Mutating an antibody Fv against a MoaD family protein

The starting design was an antibody Fv modelled against a MoaD family protein from Eubacteriales. It sat on an acidic stretch of helix and loop and a neighbouring hydrophobic patch, mainly through its heavy chain. None of these binders was made or assayed; structures and outcomes alike are predictions.

Target: MAIYVKFMSYLSNITGTSEYHIKNPCKTMEDVMEHLMDQFPDLREELFDEFGDIGYIYQIILNGRRILWPGEKEISVLPGDEILFLAFLGGG

Starting design: VH: QVQLQQSGGGSVKPGGSLKLSCSASGFQSLQAKFSWVRQTPEKRLEWVASMKILLPALYPDTVKGRFTISRDTVKNIVYLQMSSLRSEDTAMYYCVRTGLGGQYWGQGTTVTVSS VL: DVLLTQTPLSLPVSLGEQASISCRSSQSLLDSRGNNLLEWYLQKPGQSPKLLIYKASNRASGVPDRFSGSGSGTDFTLKISRVEAEDLGIYYCFQNVQVPYTFGGGTKLEIK

In silico complex, binder last:
């Protein structure tokens, strides 16, 4: 089984897809993020602020649980896990 | 990598208006911070505006109500709308972008307010 | 408002000499996370200002390691271990902890 990644809202425009399946071995969220940043170069600049923290308008959800980035970068991942990237885009 | 190309400066009389433009090259994150900083003829640096998407823009009291920062997120052009201009607004105006990958400054645009 | 006082106003040096510039703040520059939100900039003649140091002590990308920042709270120092010709210009400190964000008055680094 693969790790299932979903990009919601504005982020799917950045990646060019709403879904992505990671078939490569990944043990941690850090492995996942490195893979995604290689696959989708613009995603790195969009998701992170100037300090490398997840931007204030974005969330990373692992199996329904919000994770902190980079604070929880070593959290384990398994084949079949679902990772969701959300954007909180309010009015202008 | 990122280049900020400024335009829109010039000379105006007190009470006049100008709109400065700052075009950012390449991909710019929605959450990039854009600022305007001015340098007076005496070489003092003064912050005049900052914005981040979905948050209220920030201004010092010296320009609040007279200056408005805005961004066209499709074109990645940042503006400074200046009105009710005063002689003390005479300066070189720089746009500044801060984000992952660093901080970038435009080349500067001169605004002169004199009778 | 946060006042940043830089000393000296003018700093004549010989090439290869160490230079030290002080920035003193009227209020603490610590944010709620414990970061000192103090930056150092260099403006070379005819150029836009360039970020050298952020969060008091972190060098910006591409800045040589002869530049170092130190200090906490209200007292901050920029040191240049061996001044080179490309280091000449006006140095500014800047705080972004409290609106209005403010710059120091500048320190001109020039050849003796």

Binder residues carry H: for the heavy chain or L: for the light, and target residues have no prefix. Numbering is sequential along each chain.

In CDR-H1, H:F27 lay against I14, D42, E45 and E46, H:S29 and H:L30 hydrogen-bonded to E46, and H:Q31 reached the target's backbone. CDR-H2 covered Y56 and extended to L89. H:R97 in CDR-H3 formed a salt bridge with E45, while the light chain met F51 and D53. Each step was built on the best design so far, the baseline.

Step 1 combined H:L55Y, H:R97Y and H:G99T. The leucine had rested on Y56, the arginine had paired with E45, and the glycine had grazed E50. With these mutations, predicted binding ended up worse. No reliable pose emerged, though losing a positive charge beside E45 is a plausible cost.

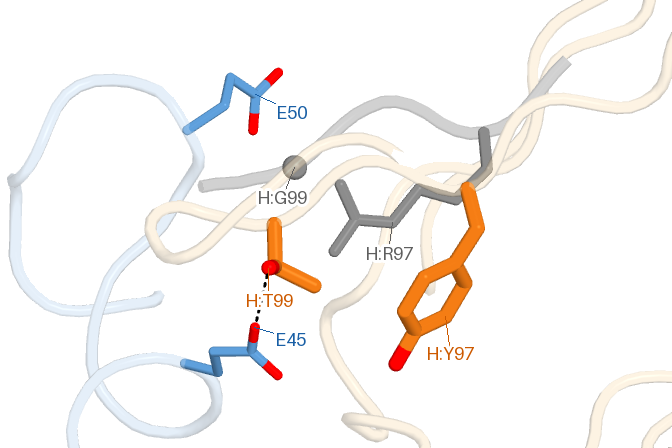
H:G99T and H:R97Y near E45 and E50, with old side chains gray, new ones orange and target residues blue. Throughout, dashed lines are the polar contacts of just the one model drawn; only those that persist from model to model count as bonds in the text.

Step 2 tried H:S29V, H:L55I and H:G99A, replacing the serine bonded to E46 and the residues beside Y56 and E50. The prediction placed this variant below the baseline. Its pose was uncertain, but valine lacks serine's hydroxyl and may be a poorer neighbour for a carboxylate.

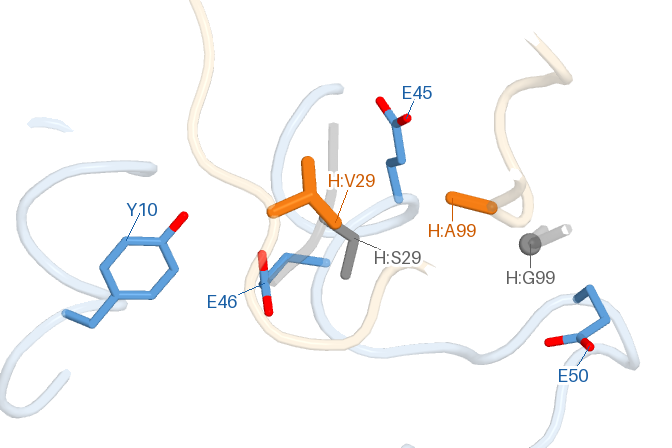
H:S29V and H:G99A with Y10, E45, E46 and E50.

Step 3 made H:S29R, H:Q31Y and H:L55I. Besides the serine at E46 and the leucine at Y56, this replaced a glutamine that bonded to the backbone of E46, L47 and Y56. Computed binding decreased. The complex could not be placed with confidence; the two bulky CDR-H1 side chains may have fitted poorly.

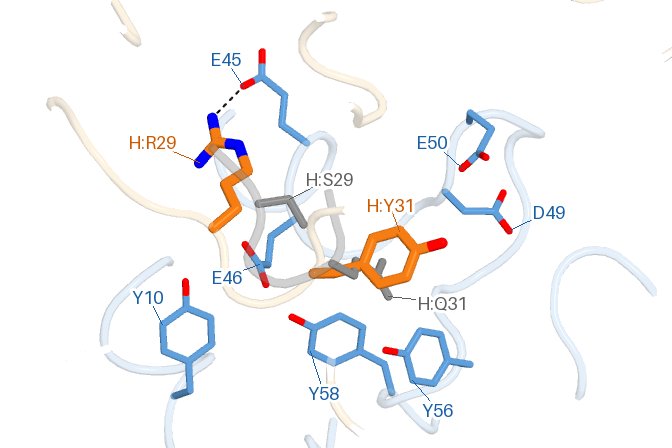
H:Q31Y and H:S29R with Y10, E45, E46, D49, E50, Y56 and Y58.

Step 4 introduced H:Q31M, H:K52I and H:G99R. The glutamine had also lain against G55, Y56 and Y58, the lysine against Y56, and the glycine near E50. In the model, the binder appeared worse at binding. Without a dependable pose, the loss could not be assigned to any one mutation.

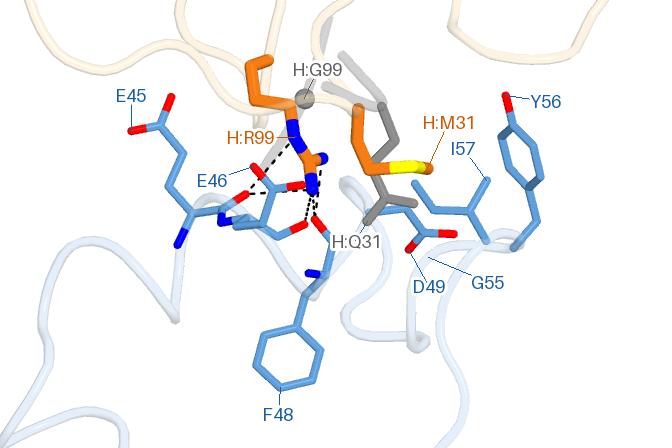
H:Q31M and H:G99R with E45, E46, F48, D49, G55, Y56 and I57.

Step 5 brought in H:F27L, H:L54F and H:G99A. The phenylalanine had spanned I14, D42, E45 and E46, the leucine had touched I57, L89 and G90, and the glycine had skimmed E50. The result was predicted to be about as good a binder, and the baseline stayed. H:L27 kept only D42 and H:F54 only L89, while H:A99 brushed E45 and E50. A new hydrogen bond from H:S29 to the E45 backbone may have offset the thinner packing.

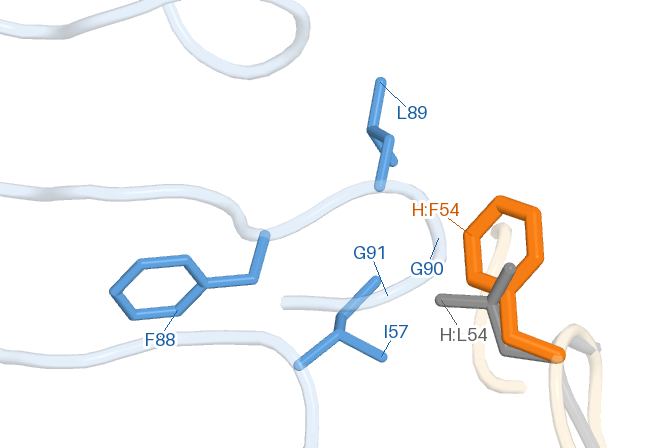
H:L54F with I57, F88, L89, G90 and G91.

Step 6 carried H:Q31M, H:K52I and H:L100G, changing the glutamine and lysine at Y56 and a leucine that had leaned on R44 and D49. It underperformed the baseline in predicted binding and gave no trustworthy pose. It shared its first two mutations with step 4, which cast suspicion on that pair without separating them.

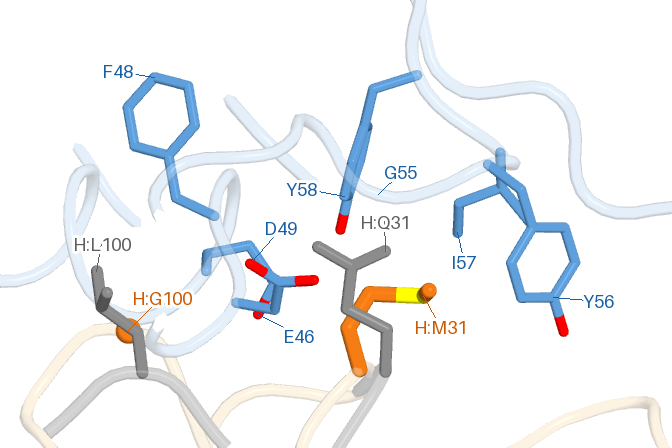
H:Q31M and H:L100G with E46, F48, D49, G55, Y56, I57 and Y58.

Step 7 tested H:I53H, H:L55F and H:G99Y. The isoleucine's backbone had bonded to Y56, the leucine had packed against the same residue, and the glycine had lain close to E50. This binder ended up with poorer predicted binding. The new rings may have crowded the interface, but the pose was too uncertain to tell.

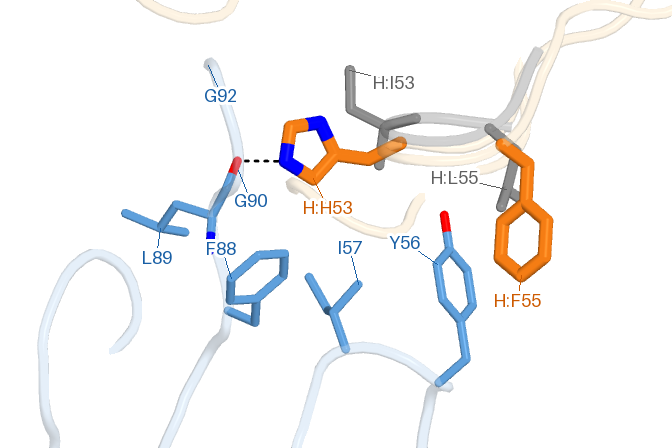
H:I53H and H:L55F with Y56, I57, F88, L89, G90 and G92.

Step 8 used H:S29V, H:I53D and H:L55I, altering the serine at E46 and two neighbours of Y56. The calculation put it below the baseline, with no settled pose. An added carboxylate probably suits this acidic site poorly, although the other two mutations had also been in the losing set of step 2.

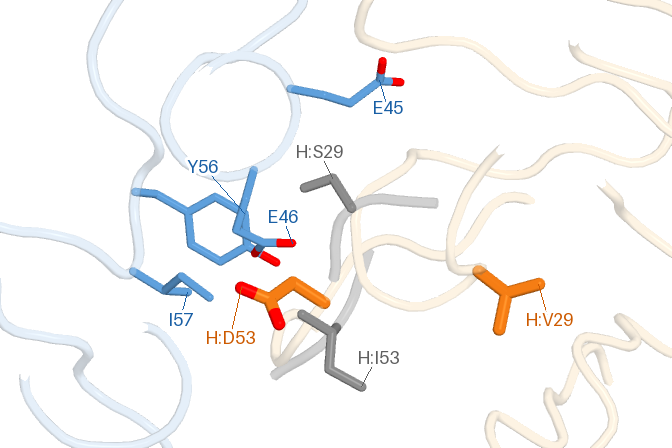
H:I53D and H:S29V laid onto the earlier design's pose, with E45, E46, Y56 and I57.

Step 9 combined H:Q28W, H:Q31M and H:G99R. H:Q28 had only grazed E46, H:Q31 had bonded to the target's backbone, and H:G99 had scarcely reached E50. Predicted binding increased, and this became the baseline.

H:W28 made a backbone hydrogen bond to Y10. H:M31 bonded to E46 through its backbone and lay along G55, Y56, I57 and Y58, a suitable surface for a flexible nonpolar side chain. H:R99 packed against E45 and bonded to the backbone of E45, E46 and F48, plausibly because carbonyls at a helix end welcome a positive donor. Nearby packing shifted, with H:I53 settling on Y56 as H:K52 drew back. Step 4 had also contained H:Q31M and H:G99R, so the difference lay in adding the tryptophan, keeping the lysine, or both.

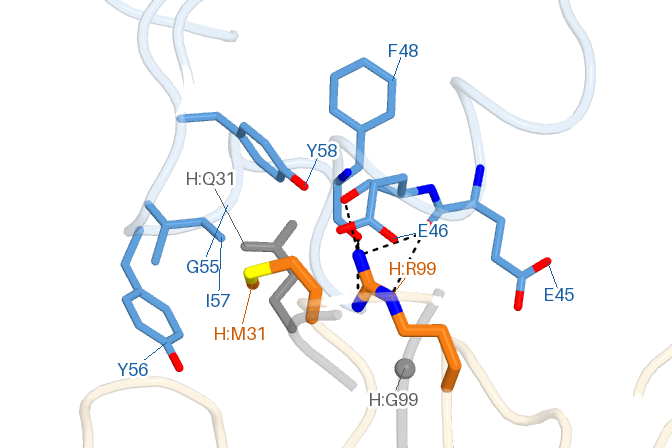
H:Q31M and H:G99R with E45, E46, F48, G55, Y56, I57 and Y58.

Step 10 made H:L55Q, H:G102N and L:N35V. The leucine had rested on Y56, the glycine had no lasting contact, and the asparagine had brushed F51. In the model, binding appeared no better or worse, and the mutations were not kept. H:Q55 still lay on Y56, suggesting that this contact did not require a hydrophobic residue. H:N102 just reached E45, and L:V35 held no contact.

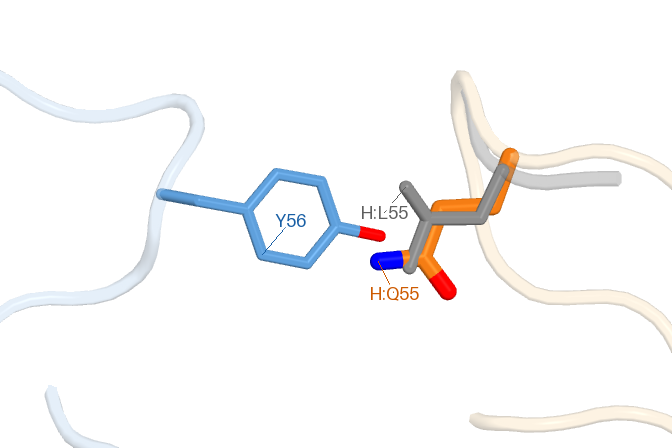
H:L55Q beside Y56.

Step 11 tried H:F27Q, H:L30F and H:L100F. In the baseline, H:F27 covered I14, D42 and E45; H:L30 sat among Y10, I57 and L89 with its backbone bonded to E46; and H:L100 touched E45, D49 and E50. The mutations left a far weaker predicted binder, with no reliable pose. Lost aromatic packing at H:27 or crowding at H:30 could explain that, though H:L100F may have contributed.

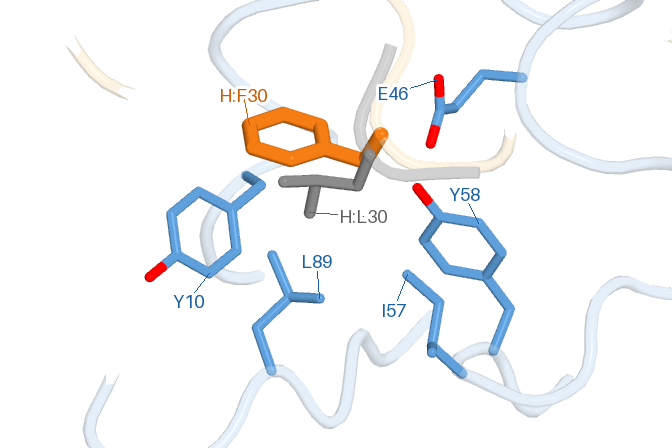
H:L30F with Y10, E46, I57, Y58 and L89.

Step 12 introduced H:K52R, H:G102N and L:V99T. The lysine by now only skimmed Y56, and the other two stood clear of the target. This variant roughly matched the baseline in predicted binding and was set aside. H:R52 likewise skimmed Y56 and the others made no steady contact, consistent with the lack of change.

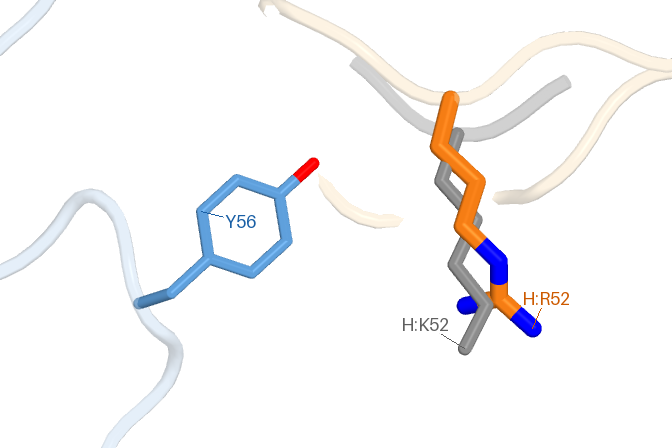
H:K52R beside Y56.

Step 13 carried H:K52R, H:G101P and H:G102N, replacing the same lysine near Y56 and two glycines with no stable contacts. The binder ended up with better predicted binding and became the baseline. H:N102 now packed against E45 and hydrogen-bonded to it, although H:P101 stayed off the target and H:R52 remained marginal. H:R99 gained D49 and L:K55 met F51, while H:L100 left E45 and D49. Since the asparagine had made no such bond in steps 10 and 12, the proline may have shaped CDR-H3 to present it.

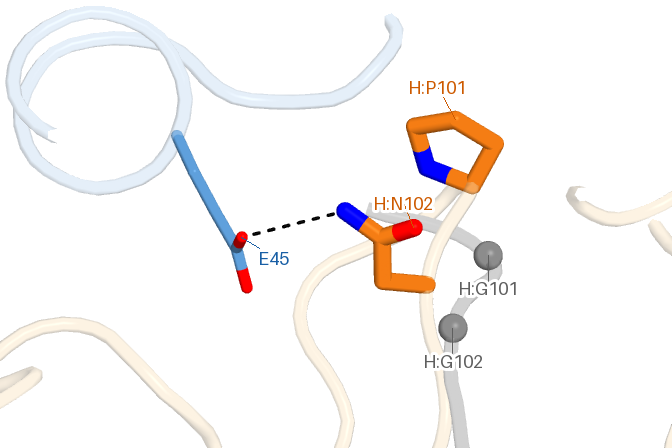
H:G102N and H:G101P with E45.

Step 14 tested H:F34Y, H:L55Q and H:L58Q. Of the old residues, only H:L55 had consistently touched the target, at Y56. The prediction placed the variant above the baseline, and all three mutations were kept. H:Q55 retained Y56, while H:Y34 and H:Q58 made no lasting contact. Elsewhere H:Y104 gained a hydrogen bond to E45 and H:L30 lost L89. The mutated residues' own contacts did not explain the gain, which may have been indirect.

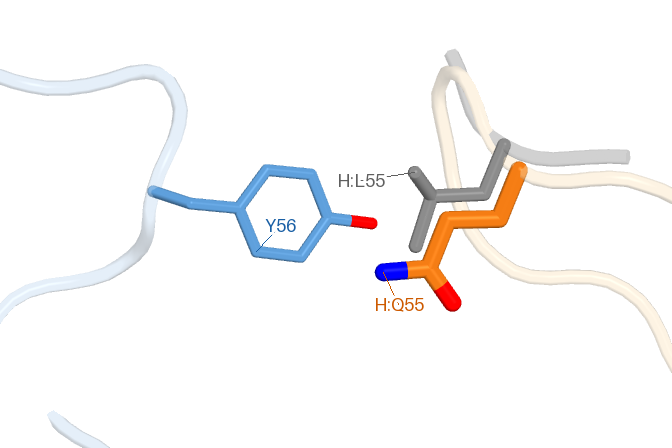
H:L55Q with Y56.

Step 15 made H:R97Y, L:R33T and L:Y54F. H:R97 had formed the salt bridge with E45, L:R33 had lain on F51, and the framework residue L:Y54 had grazed E50. Computed binding fell sharply, and the baseline stayed. Neither H:Y97 nor L:T33 held a contact, while L:F54 still grazed E50. H:M31 also lost its hold on E46, and H:R99 its packing on E45. Together with step 1, this suggested that the salt bridge mattered, although H:R97Y was never tried alone.

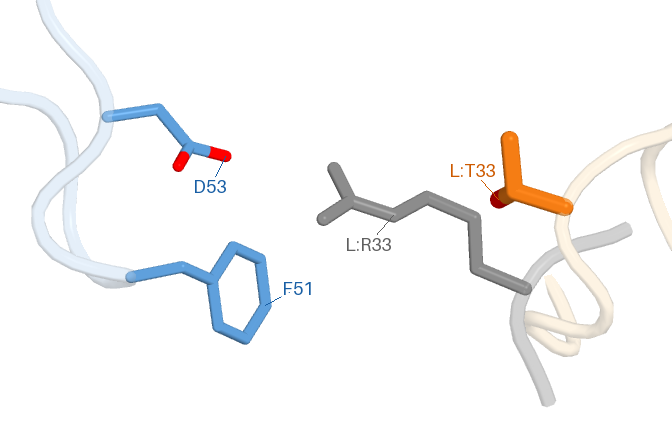
L:R33T with F51 and D53.

The best design came from step 14 and was predicted to bind far better than the start, with moderate confidence in its modelled interface. It carried H:Q28W, H:Q31M, H:F34Y, H:K52R, H:L55Q, H:L58Q, H:G99R, H:G101P and H:G102N, with the light chain unchanged.

Final design: VH: QVQLQQSGGGSVKPGGSLKLSCSASGFWSLMAKYSWVRQTPEKRLEWVASMRILQPAQYPDTVKGRFTISRDTVKNIVYLQMSSLRSEDTAMYYCVRTRLPNQYWGQGTTVTVSS VL: DVLLTQTPLSLPVSLGEQASISCRSSQSLLDSRGNNLLEWYLQKPGQSPKLLIYKASNRASGVPDRFSGSGSGTDFTLKISRVEAEDLGIYYCFQNVQVPYTFGGGTKLEIK

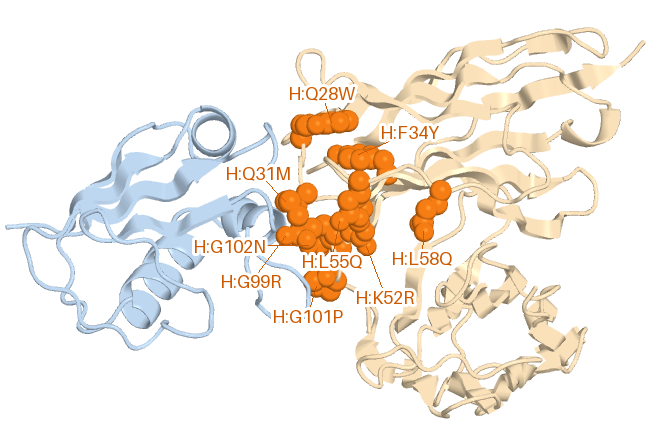
The whole final complex, with the target pale blue, the binder pale orange and side chains that differ from the start as orange spheres.

The predictions favored a binder that surrounded E45 and the adjoining backbone with positive charges and hydrogen-bond donors. That meant arginine at H:97 for the salt bridge, arginine at H:99 for the backbone from E45 to F48, and H:N102 and H:Y104 bonding to E45, perhaps helped by proline at H:101. In CDR-H1 they favored phenylalanine at H:27 against I14, a small hydroxyl side chain at H:29 for E46, leucine at H:30 between Y10 and I57, and methionine at H:31 along G55 to Y58, accompanied by tryptophan at H:28. Aliphatic residues at H:53 and H:54 covered Y56 and L89, H:55 accepted leucine or glutamine, and the basic L:R33 and L:K55 lay on F51, the lysine also pairing with E50.

The changes to avoid, each seen only in combination, were tyrosine in place of H:R97, valine or arginine at H:29, isoleucine at H:52, aspartate or histidine at H:53, and a polar H:27 together with larger rings at H:30 and H:100.